The target is hemerythrin from Paramagnetospirillum kuznetsovii: MQSIQWDPSFSVGIAKLDDDHKKLIQLINSLYEAWNLGKDGLVIGSLFDALQVYTDSHFQREEAVLLALEYDRMPQQQHAHACLVGALQNFRTRYLAGGQATKPTAEMNAFLRSWLLDHILTEDLMYRALLASPESLALFDPYRLDL

The starting binder has 76 residues: SDELRREFFGDMSEEEFDEAADRRFEYIRENDPEMREQYEKHGLETAQDYFDAFERELGEDALAFLYQIVLFRAPQ

Co-folded model of the target and the binder:
């Protein structure tokens, strides 16, 4: 199973959001490992539930940051987040139903990798450039946001 | 440091965490037929039984993911 490794190029410049992404990577890697070891539906279902809950928590924090920055693509970001949540729920229905974990396929493994990395590298790049500006960072204190 | 572990619990006491964890456990049992089947299959009656079973399979480090579920879903 090809695990996802954190890379400094994934950083969005806010420590709390970077920590979220690192934890999501760890969750996905734990799910891959559990599938490869043949763990049963208690383990797989639990890791998936954790992934869904943590994803919701992360999106709430990310949207709070972007709202504070008056990000002009907020509707697009929120729509992308909703689509990612829905895709994750559909993944559970398709591949984890029936009380036994489905054996992983190449498509299942690629889904979770693409699901996370497309969020980071495609959507978050749009606001990462905004946050890299000294003028924007001067307007923002990530330790003062209610995260 | 243990600062990251405090972020899982926040200001919640151990007793408050245990109560929230049991409420979450019952909520899942009532509303998720697939996990209810797993809980019954594994003989899980409390949140602690669930945490113990998960830790046995994946180890203590992975347990932190399940604690996040309780903190996110703590009662309003």
């Amino acid at each position: 199973m090809q695990s996802i490794q954190w890379d400094p190029s994934f950083s969005v410049g806010i420590a709390k959001l970077d920590d979220d992404h690192k934890k999501l990577i760890q969750l996905i890697n734990s799910l891959y490992e559990a599938w490869n070891l043949g763990k049963d539906g208690l383990v797989i279902g639990s890791l998936f539930d954790a992934l869904q809950v943590y994803t919701d928590s992360h999106f709430q924090r990310e949207e709070a940051v972007l709202l504070a920055l008056e990000y002009d693509r907020m509707p697009q970001q929120q729509h992308a987040h909703a689509c990612l949540v829905g895709a994750l729920q559909n993944f559970r229905t398709r591949y984890l139903a029936g009380g036994q974990a489905t054996k992983p396929t190449a498509e299942m493994n690629a889904f979770l990798r693409s699901w996370l990395l497309d969020h980071i590298l495609t959507e978050d790049l749009m606001y990462r450039a905004l946050l890299a500006s000294p003028e924007s960072l001067a307007l923002f204190d990530p330790y003062r946001l209610d995260l | 440091s243990d600062e990251l572990r405090r972020e899982f619990f926040g200001d919640m006491s151990e007793e408050e965490f245990d109560e929230a964890a049991d409420r979450r456990f019952e909520y899942i049992r009532e509303n998720d037929p697939e996990m209810r089947e797993q809980y019954e299959k594994h003989g899980l009656e409390t949140a602690q039984d669930y945490f113990d079973a998960f830790e046995r399979e994946l180890g203590e480090d992975a347990l932190a993911f399940l604690y996040q579920i309780v903190l996110f879903r703590a009662p309003q």

The site is largely helical. It includes the target's hydrophobic L27, L42, V43, L47 and V53, polar S30 and S46, and charged K39, D40, D49 and R92. All structures and binding effects here are computed, not measured. Every substitution is made in the binder, and each variant is compared with the parent, the best design so far.

Problem: Say what E57D with F65D does to the interaction with the target.

Solution: It is predicted to loosen it, so the parent stays. In the parent, E57 in helix 4 forms a salt bridge with target K39, and F65 in helix 5 lies against target Q26 and L27. The variant cannot be placed reliably. A shorter acid at 57 or a charge beside leucine could each be responsible.

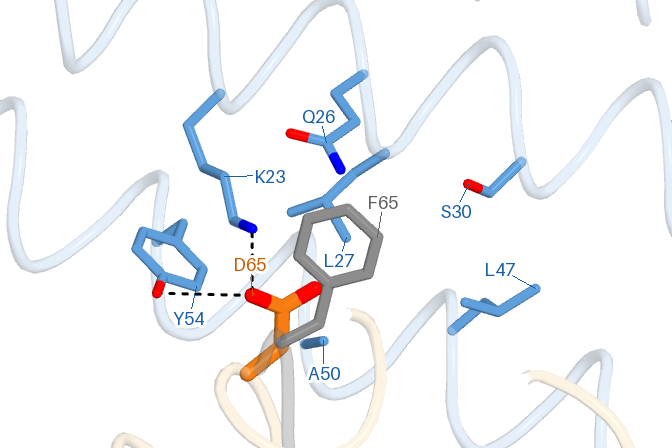
F65D near target Q26 and L27, with the old side chain gray, the new one orange and target residues blue. Here and below, any dashes link polar atoms that lie close in one sampled model; only those that persist from model to model count as bonds in the text.

Problem: Describe the binding consequence of F65H with L66V.

Solution: Improvement, as predicted, and both are kept. H65 retains the contacts with target Q26 and L27, reaches L47 and hydrogen-bonds to S30. Position 66 only grazes target S46 either way. Histidine's polar ring is the likelier contributor, though it is not tested alone.

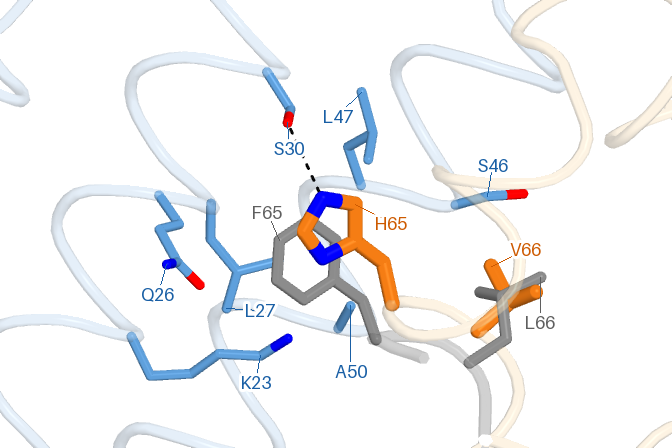
F65H and L66V with target L27, S30, S46 and L47.

Problem: Is L44K an improvement over the parent?

Solution: No, it is a large predicted step backward and is dropped. L44, in the loop after helix 3, rests against target L42. With lysine there, no dependable pose emerges, probably because a charge suits this hydrophobic contact poorly.

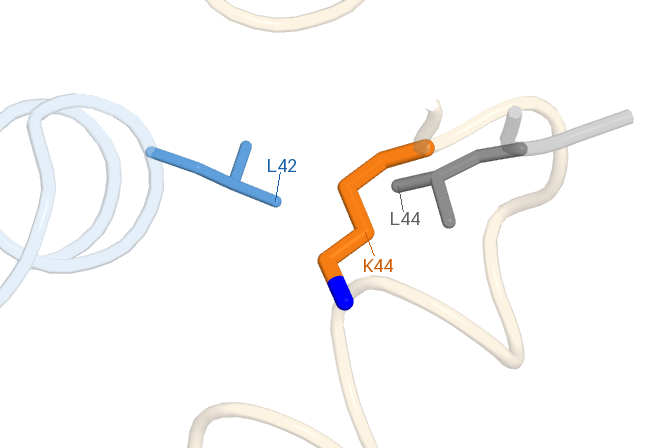
L44K beside target L42.

Problem: After H65Y and F72I, does binding go down?

Solution: No, predicted binding goes up, and this becomes the parent. Y65 keeps the hydrogen bond to target S30 and also leans against it. I72, in helix 5, adds target Y54 to its contacts with V53 and S57. Binder R73 gains contact with target V53 and a salt bridge to D56. A snugger fit along this helix may explain the gain, despite lost contacts at binder M35 and F54.

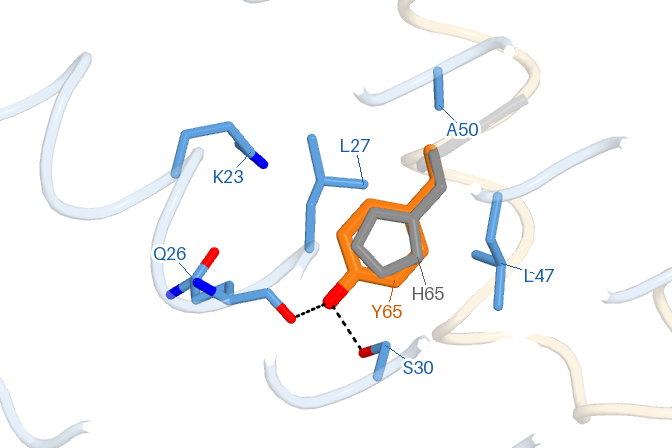
H65Y among target L27, S30 and L47.

Problem: Is the H42W, Y65W variant a weaker or stronger partner?

Solution: Weaker, the prediction says, so neither is kept. In helix 3, W42 preserves histidine's hydrogen bond to target D40 and contact with L42. W65 touches target Q26 and Y54 but loses S30 and L47, suggesting that its larger ring fits less well.

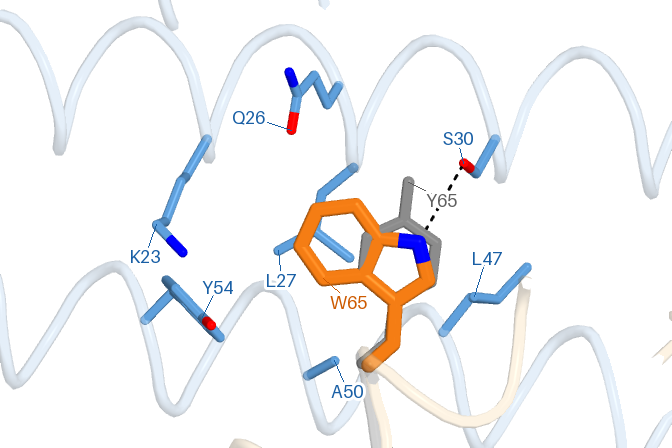
Y65W with target L27, S30, L47 and Y54.

Problem: Say what Q68E does to the interaction.

Solution: Nothing notable is predicted, and Q68 stays. This helix 5 position keeps touching target Y54, and glutamate adds a hydrogen bond to it and a salt bridge to target K23. Binder I69 loses target D49. The new bonds may only repay the cost of taking a charge out of water.

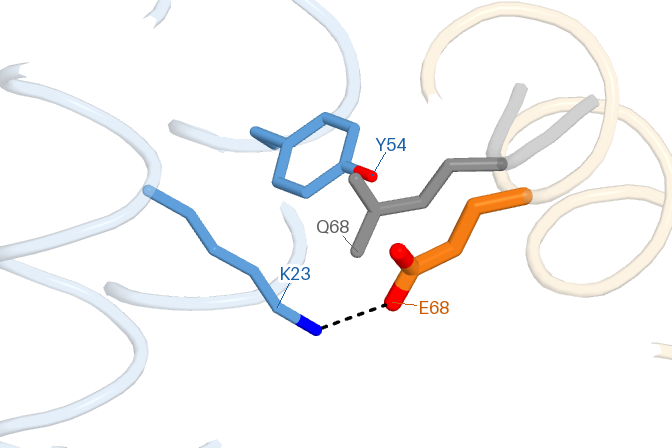
Q68E with target K23 and Y54.

Problem: What is the binding consequence of Y50Q?

Solution: Decline, predicted to be steep, so Y50 stays. This helix 4 tyrosine lies against target L42 and S46 and hydrogen-bonds to S46. Glutamine keeps only the hydrogen bond, which apparently cannot make up for the ring's packing.

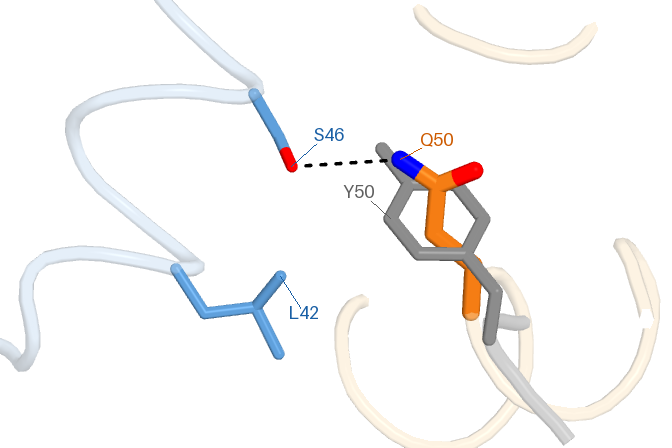
Y50Q beside target L42 and S46.

Problem: Does M35L with R73Y improve on the parent?

Solution: No, the pair is predicted to be far worse and is discarded. M35 in helix 3 covers target G45, while R73 touches target V53 and pairs with D56. The variant's placement is uncertain. Leucine may fit poorly over the glycine, and tyrosine cannot form the salt bridge.

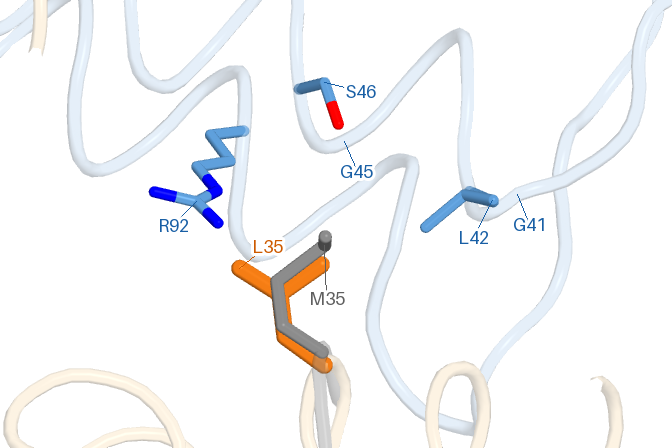
M35L near target L42 and G45, with the variant laid onto the parent's pose.

Problem: Does binding fall after E57Q?

Solution: No, it is predicted to rise, and Q57 is carried forward. The salt bridge to target K39 goes, but the backbone hydrogen bond to K39 and the contact with V43 remain. Q57 adds a hydrogen bond to target D40, and binder F54 reaches target V43. A neutral amide plausibly suits the neighboring aspartate better than another acid does.

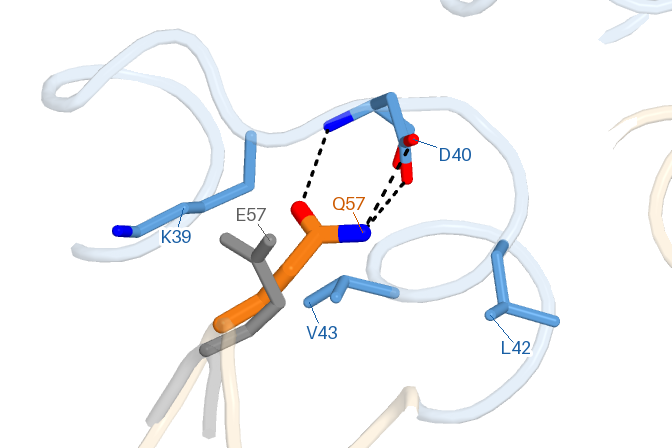
E57Q with target K39, D40 and V43.

Problem: Does D32R make a weaker or stronger partner?

Solution: Much weaker, by prediction, so D32 stays. This loop aspartate forms a salt bridge with target R92. The variant has no trustworthy pose, consistent with attraction turning into repulsion between two arginines.

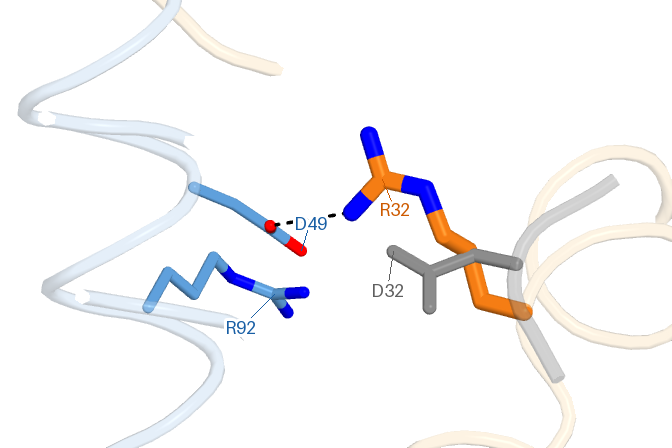
D32R near target D49 and R92.

Problem: Say what E37Y with F54A does to the interaction.

Solution: It loosens it greatly in the model, and both are dropped. In helix 3, Y37 settles against target G99, which glutamate only brushed. In helix 4, alanine gives up F54's contacts with target V43 and S46, and binder Q57 loses its hydrogen bonds. The gap left by the ring is the likelier cause.

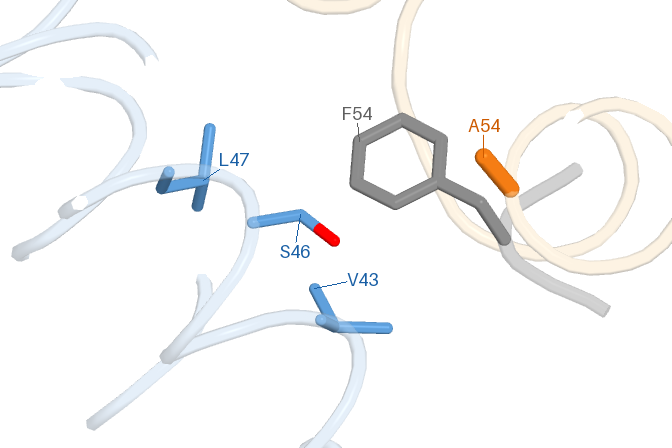
F54A with target V43, S46 and L47.

Problem: Give a verdict on the binding consequence of I28V with L58M.

Solution: Improvement is predicted, and this is the new parent. I28 in helix 2 hardly meets target D49, and valine makes no lasting contact. In helix 4, M58 keeps target K39 and V43 and trades L47 for A34, while binder F54 regains target L47. Flexible methionine may let the two neighbors share this surface better.

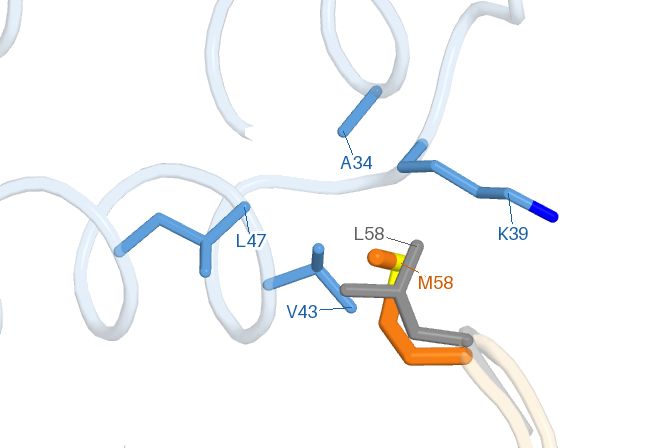
L58M among target A34, K39, V43 and L47.

Problem: Is Q57S with Y65R an improvement?

Solution: No, it is a large predicted setback, and the parent stands. The model finds no convincing pose. Serine may be too short to replace Q57 against target D40 and V43, and arginine brings charge to where Y65 meets target L27 and L47.

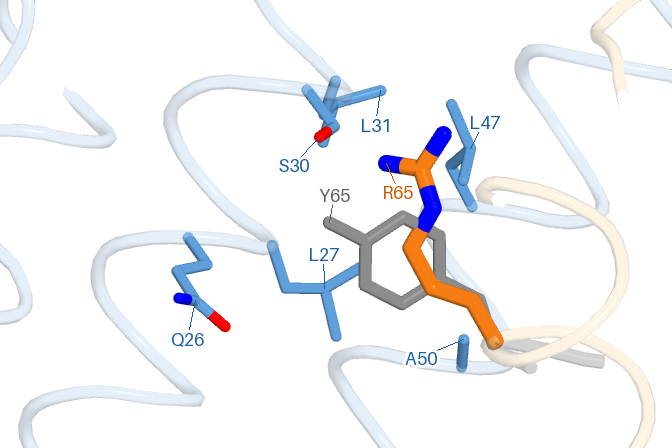
Y65R near target L27, S30 and L47, with the variant laid onto the parent's pose.

Problem: After Y50L and I72V, does binding go down?

Solution: Yes, predicted binding drops sharply, so neither is kept. L50 still touches target L42 but cannot hydrogen-bond to S46. V72 keeps target V53 and loses Y54 and S57. Binder Y65 also loses target L47 and its bond to S30, so the smaller side chains may unsettle the wider interface.

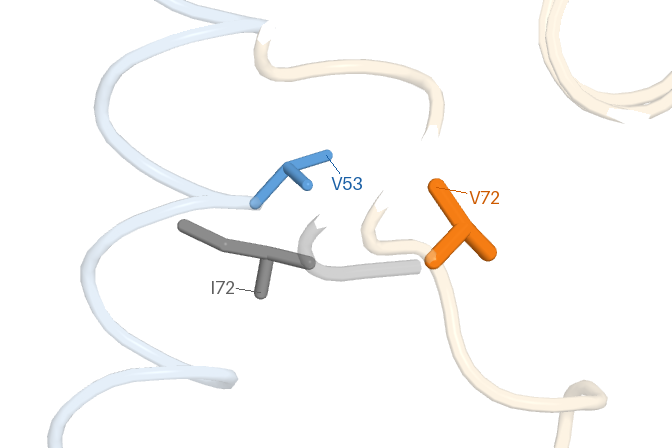
I72V beside target V53, with the old binder laid onto the new pose.

Problem: Is Y65I a weaker or stronger partner?

Solution: Neither, by prediction, and Y65 stays. Isoleucine loses the hydrogen bonds to target S30 and the Q26 backbone, but holds L27 and L47 and gains a backbone hydrogen bond to target Y54. This suggests that neither a ring nor the S30 bond is essential.

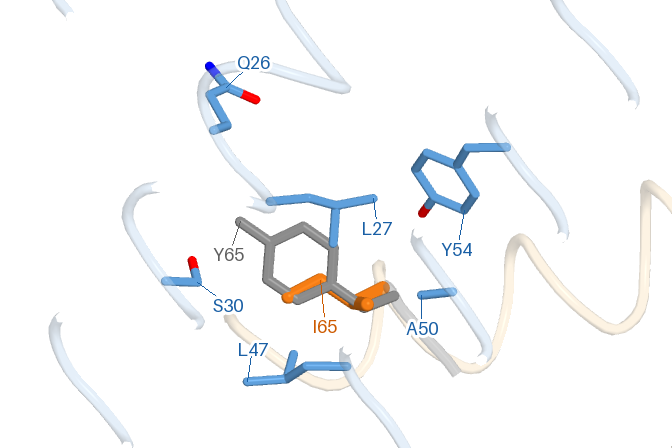
Y65I with target L27, S30, L47 and Y54.

Problem: Say what Q57Y with Q68M does to the interaction.

Solution: It is predicted to loosen it, and both are set aside. M68 touches target Y54 as glutamine does. Y57 keeps target D40 and V43 but loses the backbone hydrogen bond to K39. Binder F54 loses target V43 and L47, and binder M58 loses target A34, perhaps because tyrosine's bulk shifts helix 4.

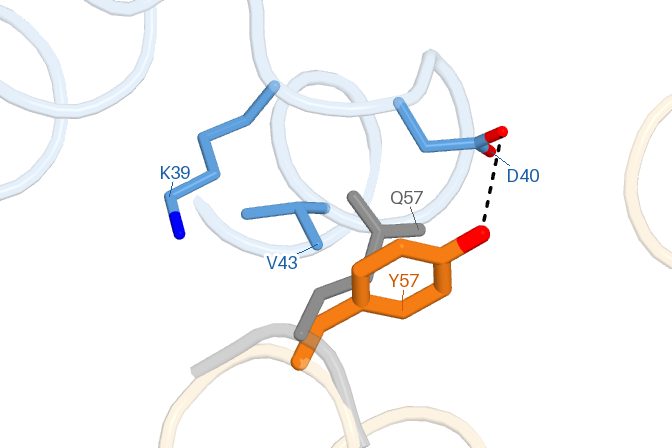
Q57Y with target K39, D40 and V43.

Problem: Describe the binding consequence of R24H with Y65V.

Solution: Decline is predicted, and the parent stays. R24 in helix 2 only skims target V53, and histidine has no stable contact. Of tyrosine's partners, V65 retains only target L27, and binder R73 loses its salt bridge to target D56. Valine may be too short to reach target L47 as isoleucine does.

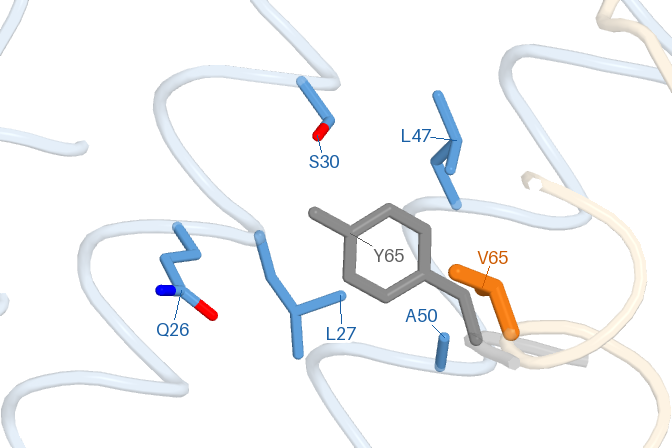
Y65V with target L27, S30 and L47.

The best design carries I28V, E57Q, L58M, F65Y, L66V and F72I. Its modelled interface is confident, and it is predicted to bind far better than the start: SDELRREFFGDMSEEEFDEAADRRFEYVRENDPEMREQYEKHGLETAQDYFDAFERQMGEDALAYVYQIVLIRAPQ

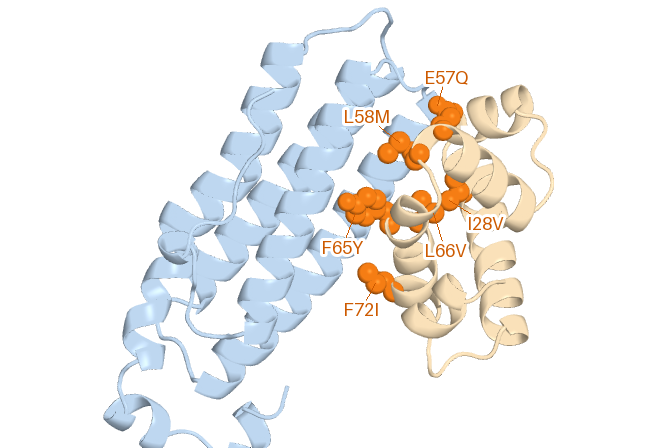
The final complex, with the target pale blue, the binder pale orange and side chains that differ from the start as orange spheres.

For this target, the predictions favor hydrophobic cover over L42, V43 and L47. Binder L44 and Y50 serve target L42, with tyrosine also bonding to target S46. Binder F54 and M58 cover target V43, though their evidence comes from paired substitutions. Position 65 does well with tyrosine or isoleucine spanning target L27 and L47. Binder I69 and I72 cover target V53.

Among polar contacts, the predictions favor an acid at binder 32 facing target R92 and glutamine at 57 beside target D40. The best design also pairs binder R73 with target D56, whereas an added salt bridge from 68 brings no predicted gain. The predictions argue against a positive charge at 32 or 44 and against removing the ring at 50. Less certainly, they disfavor shrinking 54 or 72, and placing a charged, very bulky or short side chain at 65.